A loop tryptophan, followed directly by a second tryptophan, marked the binding site on the target, a pyridoxamine 5'-phosphate oxidase family protein from Gemmatimonadota. All structures, and every verdict on whether binding rose, fell or held, came from computation rather than measurement.

Target sequence: MGRKHRVEIRELDRPEIEQILARNHLGRIAFSFRDRVDIEPISYVYADGWIYGRTSEGEKLSVIGRNWWVAFEVDEVDGPFDWRSAVAHGGFYRVEPLASPQERESWERSVAMLRTVLPETFTPEDPVPFRNVVFRIRVEHVHGRAATSGAPSARRGAGPG

Starting 74-residue minibinder: MKFDFKKAKLLYYSKISEYSEFEVFKDKNGYLAVLFALYDGDIPYYSIDENLDEEDVDYLVKKAKKIKKWLESN

The predicted pose of the binder on its target:
């Protein structure tokens, strides 16, 4: 028999997970209420224990309004055996700028955060103006894993891909 | 819409973690469930239906208890 590939799975520590969250800007939010479970892609910014995002009104927000506890996942994939994944759990908070001066300030800070990735956010040049609901997720728990193909390898099938 | 918590009856309270509290209120229109962020001085907002029924509230209270227990173990 030929040589076998080995895949090592390790748990990530919190600094590693926060780095994954910080350097990426597309993730997946998972939400549920009773028998309903769903996942949707979300453009986001991570800073200081918060995930900042924007979305539109609709069924997702209706489900989350009944169950605020969400999960959020980000990954980085270099190959089927070379990847890392970060999962955060926490509460989902819709930011309502018209409710009070403090809430307006929170909205402005959240928008400033989103503008670090898309400066056009809530300007006339905004490419997705229909995503008019700002939200934040408070990251209360994280876990992450990484897979590496770190075993010694015999060079196999070296040829054009 | 802003909800006036001073005019509703508090039925359930749980400090979920150092970051959040979960509360249930009742007023004349039904039940309201609210999650508050405790960090950074921000005032959080929730999308909470004002017309939750008793089964919805029971579900959310049980879930809040499970989340709190899970966080304490992890």
């Amino acid at each position: 028999m030929g040589r076998k590939h080995r895949v090592e799975i390790r748990e990530l520590d919190r600094p590693e997970i926060e780095q994954i969250l910080a350097r990426n800007h597309l993730g997946r939010i998972a939400f549920s209420f009773r028998d309903r479970v769903d996942i949707e892609p979300i453009s986001y910014v991570y800073a200081d224990g918060w995930i900042y995002g924007r979305t539109s009104e609709g069924e997702k927000l209706s489900v989350i309004g009944r169950n605020w506890w969400v999960a959020f996942e980000v990954d980085e994939v270099d190959g089927p055996f070379d990847w890392r994944s970060a999962v955060a759990h926490g509460g989902f908070y819709r930011v309502e700028p018209l409710a009070s001066p403090q809430e307006r300030e929170s909205w402005e800070r959240s928008v400033a955060m989103l503008r670090t990735v898309l400066p056009e956010t809530f300007t006339p040049e905004d490419p997705v103006p229909f995503r008019n609901v700002v939200f934040r997720i408070r990251v209360e728990h994280v876990h992450g894993r990484a897979a590496t193909s770190g075993a010694p390898s015999a060079r196999r099938g070296a040829g054009p891909g | 819409m802003k909800f006036d918590f001073k005019k509703a009856k508090l039925l359930y309270y749980s400090k979920i973690s150092e970051y959040s509290e979960f509360e249930v209120f009742k007023d004349k229109n039904g039940y309201l469930a609210v999650l508050f962020a405790l960090y950074d001085g921000d005032i959080p907002y929730y999308s909470i239906d004002e017309n939750l029924d008793e089964e919805d509230v029971d579900y959310l209270v049980k879930k809040a208890k499970k989340i709190k227990k899970w966080l304490e173990s992890n």

The binder's helix lay against target Phe33, Trp68, Trp69, His89 and His141, with acidic side chains meeting Arg34 and Arg66. Its strands reached target Tyr93, Gln102 and Glu140. Each variant was made from and compared with the reference, the best design up to that point.

## Variant 1: position 38

The predicted affinity conferred by leucine 38 to tyrosine trailed that of the reference. Neither side chain at this third-strand position touched the target steadily, so the contacts did not explain the loss.

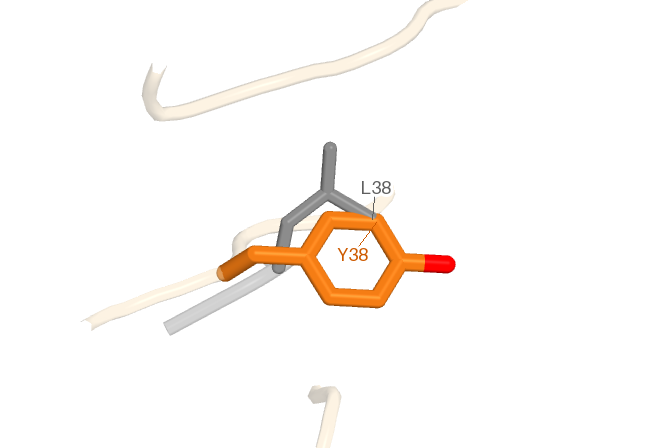
Leucine 38 to tyrosine, with no target residue near enough to draw; close-ups show old side chains gray, new ones orange and target residues blue. Here and below, any dashes link polar atoms that lie close in one sampled model; the text follows the consensus of the predictions, so the two can differ.

## Variant 2: positions 38 and 44

Leucine 38 to tyrosine with proline 44 to lysine seemed to disfavor the modelled complex. In the fourth strand, Lys44 formed a salt bridge to target Glu103 where proline had no steady partner. Binder Ile48 gained target Trp68, but packing on target Gly91 and Gln102 was lost. Tyr38 had already fared worse alone, so the lysine could not be blamed.

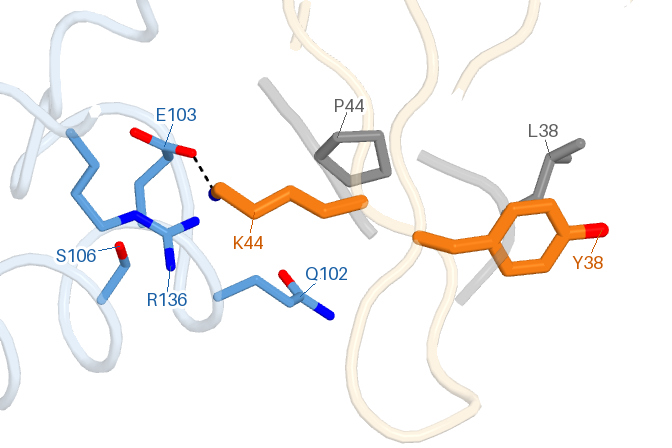
Proline 44 to lysine and leucine 38 to tyrosine, overlaid in the new pose with target Gln102, Glu103, Ser106 and Arg136.

## Variant 3: positions 36 and 43

Computed binding after phenylalanine 36 to tyrosine and isoleucine 43 to valine was about on par with the reference. Either ring only grazed target Tyr93, and the shorter valine still packed against target Gln102. Binder Tyr45 added a hydrogen bond to target Ser106 without evident benefit.

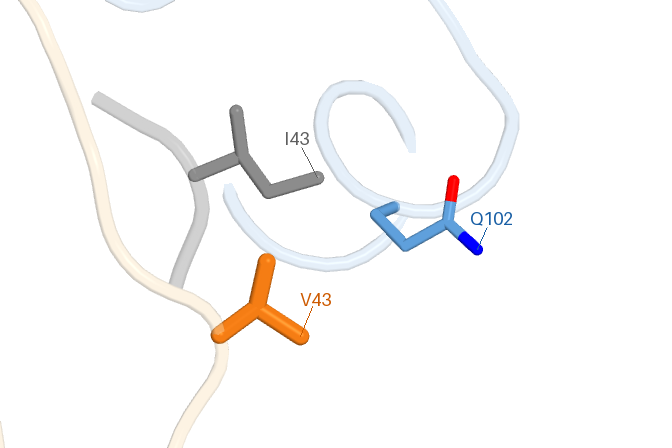
Isoleucine 43 to valine, overlaid in the new pose beside target Gln102.

## Variant 4: positions 36 and 46

The binder bearing phenylalanine 36 to leucine and tyrosine 46 to histidine was predicted to engage the target about as tightly as the reference. Both strand positions remained marginal, brushing target Tyr93, with residue 46 also near Arg94 and now Glu103. Such light contact probably left little to lose.

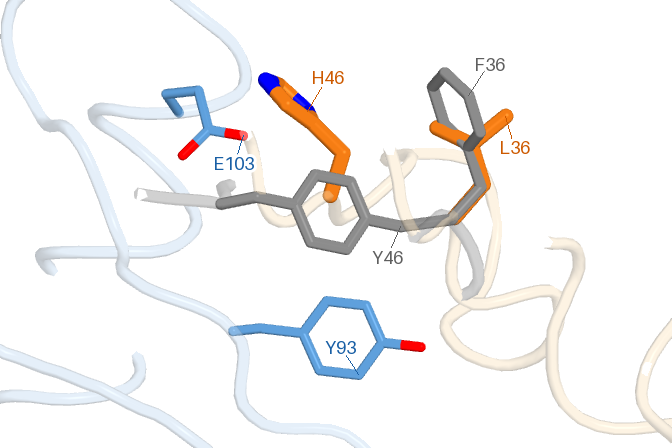
Tyrosine 46 to histidine and phenylalanine 36 to leucine, overlaid in the new pose with target Tyr93 and Glu103.

## Variant 5: position 70

For the tryptophan 70 to phenylalanine variant, the expected strength of binding shrank. The helix's tryptophan had spanned target His89 and His141, whereas phenylalanine reached only His141. The smaller ring apparently covered too little surface, even though binder Leu71 gained packing on target Glu140.

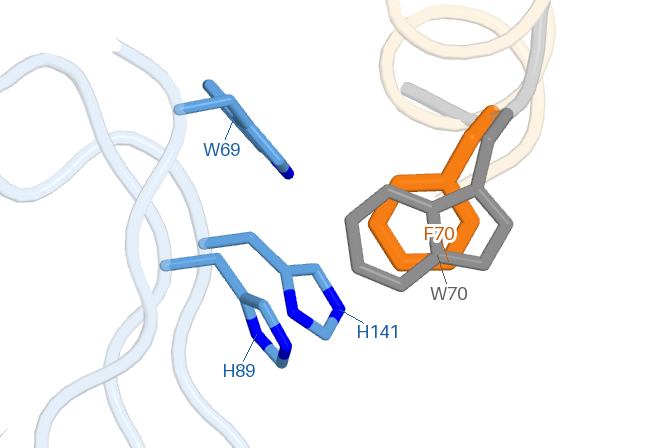
Tryptophan 70 to phenylalanine beside target Trp69, His89 and His141.

## Variant 6: positions 67 and 70

The computed affinity conferred by isoleucine 67 to methionine with tryptophan 70 to phenylalanine fell below the reference. Helix residue Ile67 had packed against target Trp68 and Trp69, but unbranched methionine kept only Trp69. Phe70 again missed target His89, and new hydrogen bonds from the fourth strand did not compensate. The methionine's own effect was not isolated.

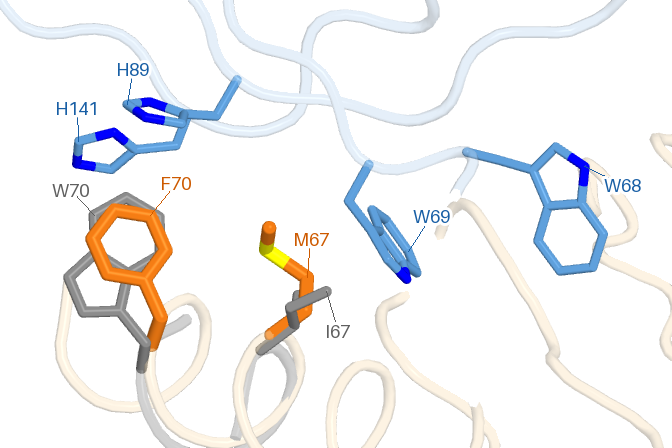
Tryptophan 70 to phenylalanine and isoleucine 67 to methionine with target Trp68, Trp69, His89 and His141.

## Variant 7: positions 42 and 67

Aspartate 42 to asparagine with isoleucine 67 to threonine appeared to disfavor the predicted complex. Loop residue 42 had no steady partner in either form, while Thr67 retained target Trp69 but lost Trp68. A polar hydroxyl plausibly suited this aromatic patch poorly, although the substitutions were not separated.

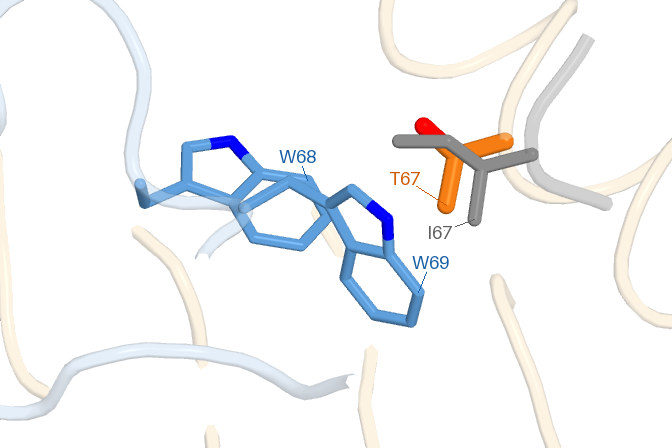
Isoleucine 67 to threonine beside target Trp68 and Trp69.

## Variant 8: position 19

Modelled binding after tyrosine 19 to histidine roughly matched the reference. In this binder loop, histidine preserved the packing against target Arg138 and Glu140 and added a hydrogen bond to Arg138, suggesting that either ring sufficed. Elsewhere, packing grew at target Trp69 and Glu140 but lapsed at Arg66.

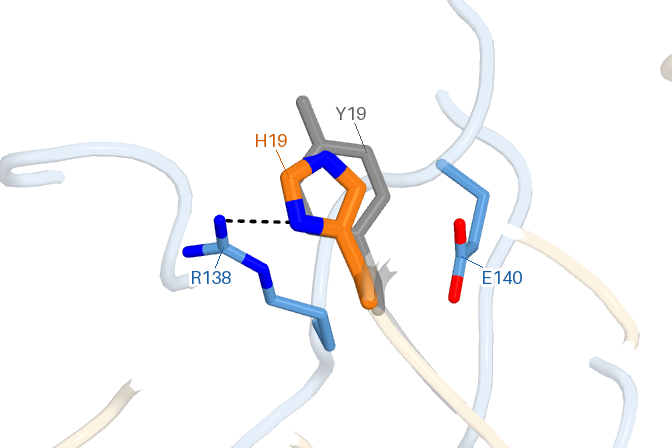
Tyrosine 19 to histidine beside target Arg138 and Glu140.

## Variant 9: positions 67 and 74

The binder bearing isoleucine 67 to valine and asparagine 74 to glutamine was predicted to engage the target more tightly than the reference. Valine, branched and nonpolar like isoleucine, kept both target Trp68 and Trp69. The longer C-terminal glutamine packed against target His141, which asparagine had only grazed. Either substitution could have supplied the gain, and both were carried forward as the new reference.

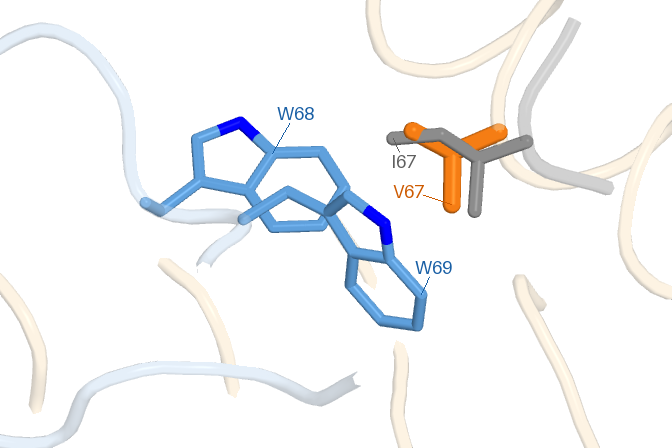
Isoleucine 67 to valine beside target Trp68 and Trp69.

## Variant 10: position 38

With leucine 38 to tyrosine in the new reference, the computed strength of binding declined. The position still lacked a steady partner, and the binder's helix even gained contacts with target Asn67 and Trp69, leaving the decline unexplained.

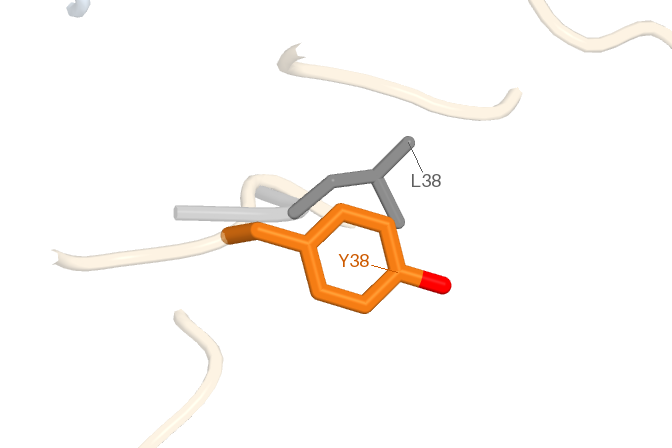
Leucine 38 to tyrosine, with no target residue within drawing range.

## Variant 11: position 47

The predicted affinity conferred by serine 47 to threonine approximately equalled that of the reference. Serine had no steady contact from the fourth strand, and threonine merely skimmed target Gly65, Phe92, Tyr93 and Arg94, probably too lightly to matter.

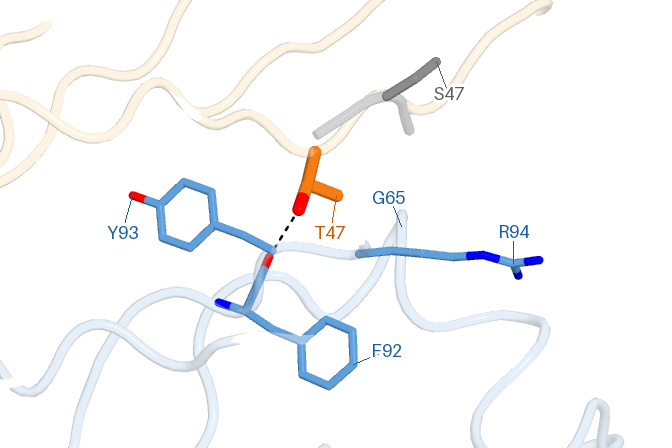
Serine 47 to threonine, overlaid in the new pose with target Gly65, Phe92, Tyr93 and Arg94.

## Variant 12: positions 19 and 38

Tyrosine 19 to asparagine with leucine 38 to tyrosine seemed to disfavor the computed complex. Lacking a ring, Asn19 gave up packing on target Arg138 and Glu140 and only brushed the arginine. Binder Asp49 lost a salt bridge to target Arg66, although packing appeared at target Trp50 and Arg34. Tyr38, still without a steady partner, could alone have explained the result.

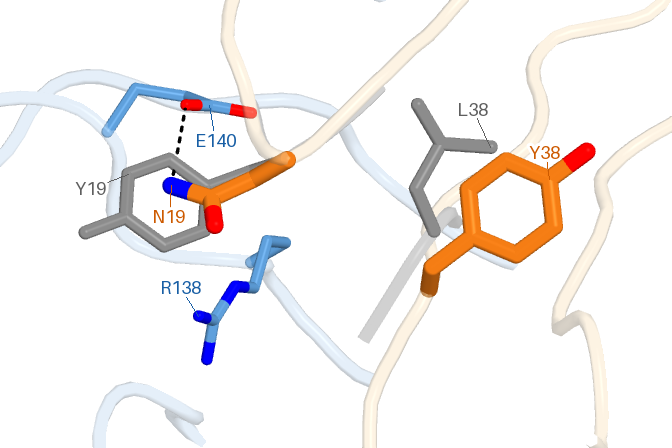
Tyrosine 19 to asparagine and leucine 38 to tyrosine with target Arg138 and Glu140.

## Variant 13: positions 36 and 43

Expected binding after phenylalanine 36 to leucine and isoleucine 43 to arginine was comparable to the reference. Residue 36 still grazed target Tyr93, and arginine packed against target Gln102 as isoleucine had. A new salt bridge from binder Asp40 to target Arg109 and hydrogen bonds from binder Tyr45 brought no clear gain.

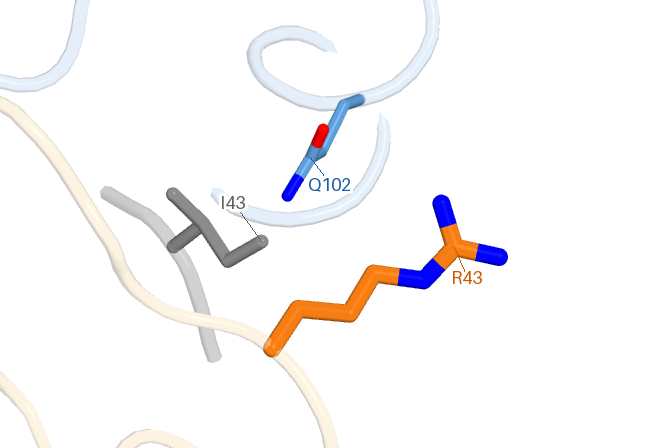
Isoleucine 43 to arginine, overlaid in the new pose beside target Gln102.

## Variant 14: position 22

The binder bearing phenylalanine 22 to alanine was modelled to engage the target more tightly than the reference. The second-strand ring had packed against target Trp68; alanine made no steady contact, and the pose shifted. Binder Phe36 now met Trp68 and binder Leu38 met target Gly91 and Tyr93, replacing the contacts of binder Leu35. Removing bulk may have let the sheet settle more favorably. This variant became the reference.

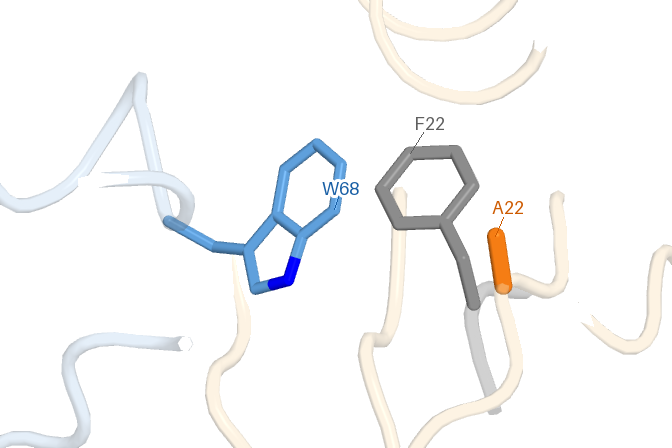
Phenylalanine 22 to alanine beside target Trp68.

## Variant 15: positions 45 and 70

For tyrosine 45 to valine with tryptophan 70 to serine, the predicted strength of binding shrank sharply. In the fourth strand, Tyr45 had packed against target Trp50, Tyr93, Gln102 and Ser106, whereas valine reached only Tyr93 and Glu103. Ser70 lost the tryptophan's hold on target Trp69, His89 and His141. Removing both large rings probably outweighed a new salt bridge from binder Asp40 to target Arg136, though their shares were unresolved.

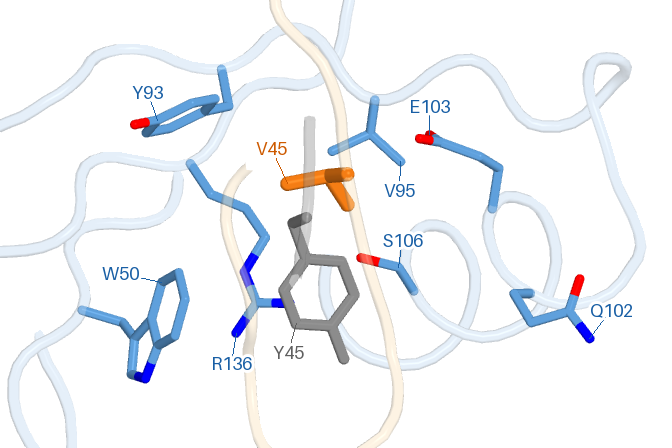
Tyrosine 45 to valine among target residues including Trp50, Tyr93, Gln102, Glu103 and Ser106.

## Variant 16: position 55

The modelled affinity conferred by glutamate 55 to glutamine stayed close to that of the reference. This helix residue lost its salt bridge and packing with target Arg34 but kept the backbone hydrogen bond, suggesting that its charge was dispensable. Binder Asp49 also lost a hydrogen bond to the backbone of target Arg66.

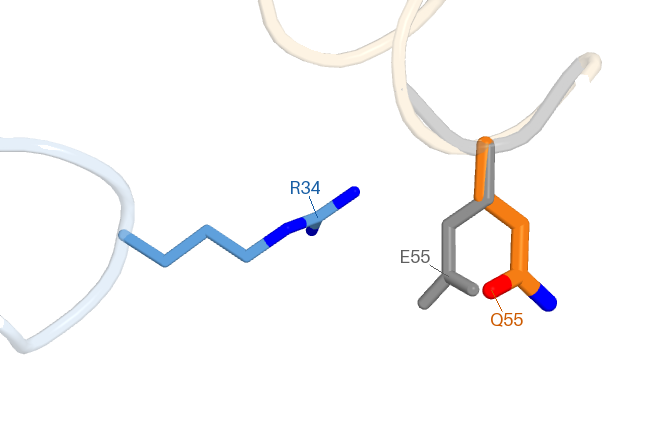
Glutamate 55 to glutamine beside target Arg34.

## Variant 17: positions 55 and 60

Glutamate 55 to aspartate with leucine 60 to tryptophan appeared to disfavor the modelled complex. Asp55 kept the salt bridge and backbone hydrogen bond to target Arg34 but not the packing. Helix residue 60, previously grazing target Arg66, now packed against target Trp68. Despite gains at target Asn67 and Trp69, hydrogen bonds to the backbone of target Ser32, Arg66 and Phe92 disappeared. The bulky tryptophan may have disturbed the fit, but it was not tested alone.

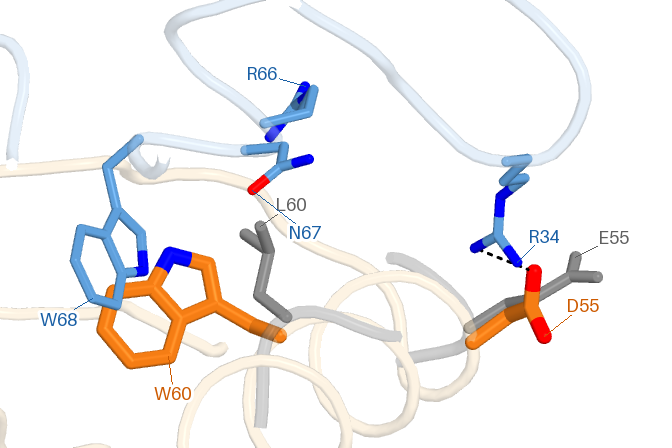
Glutamate 55 to aspartate and leucine 60 to tryptophan with target Arg34, Arg66, Asn67 and Trp68.

## Final design and target preferences

Variant 14 was the overall best, combining phenylalanine 22 to alanine, isoleucine 67 to valine and asparagine 74 to glutamine. Its predicted binding far exceeded that of the starting design, and its interface was modelled with confidence.

Final sequence: MKFDFKKAKLLYYSKISEYSEAEVFKDKNGYLAVLFALYDGDIPYYSIDENLDEEDVDYLVKKAKKVKKWLESQ

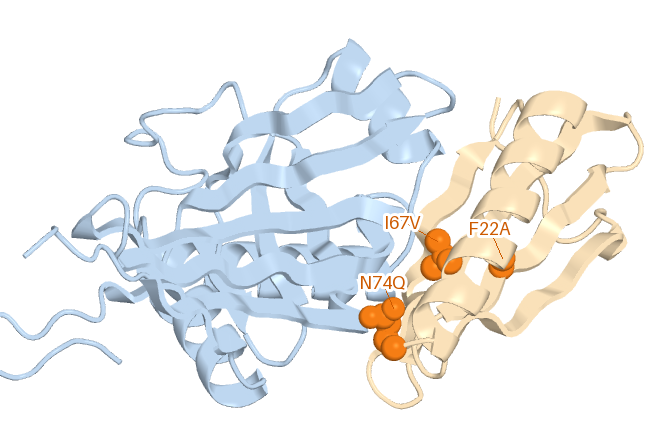
The final complex, with the target pale blue, the binder pale orange and side chains differing from the start as orange spheres.

The predictions favored a binder that covered the target's aromatic residues closely. This meant a branched, nonpolar residue at binder position 67 against target Trp68 and Trp69, and tryptophan at 70 across Trp69, His89 and His141, with Gln74 alongside. Alanine was preferred to phenylalanine at 22, with binder Phe36 then meeting target Trp68, and binder Leu38 and Tyr45 covering target Tyr93.

At the polar edges, tyrosine or histidine at binder position 19 suited target Arg138 and Glu140, and glutamate or glutamine at 55 suited target Arg34. Binder Asp56 paired with target Arg34 and Arg66 but was never varied. Positions 36, 43, 46 and 47 tolerated substitution, though only the earlier pose was tested.

The predictions argued against tyrosine at binder position 38 and a smaller residue at 70. Less certainly, because these came with other substitutions, they discouraged methionine or threonine at 67, valine at 45 and tryptophan at 60. Added salt bridges or hydrogen bonds were no guarantee of better predicted binding.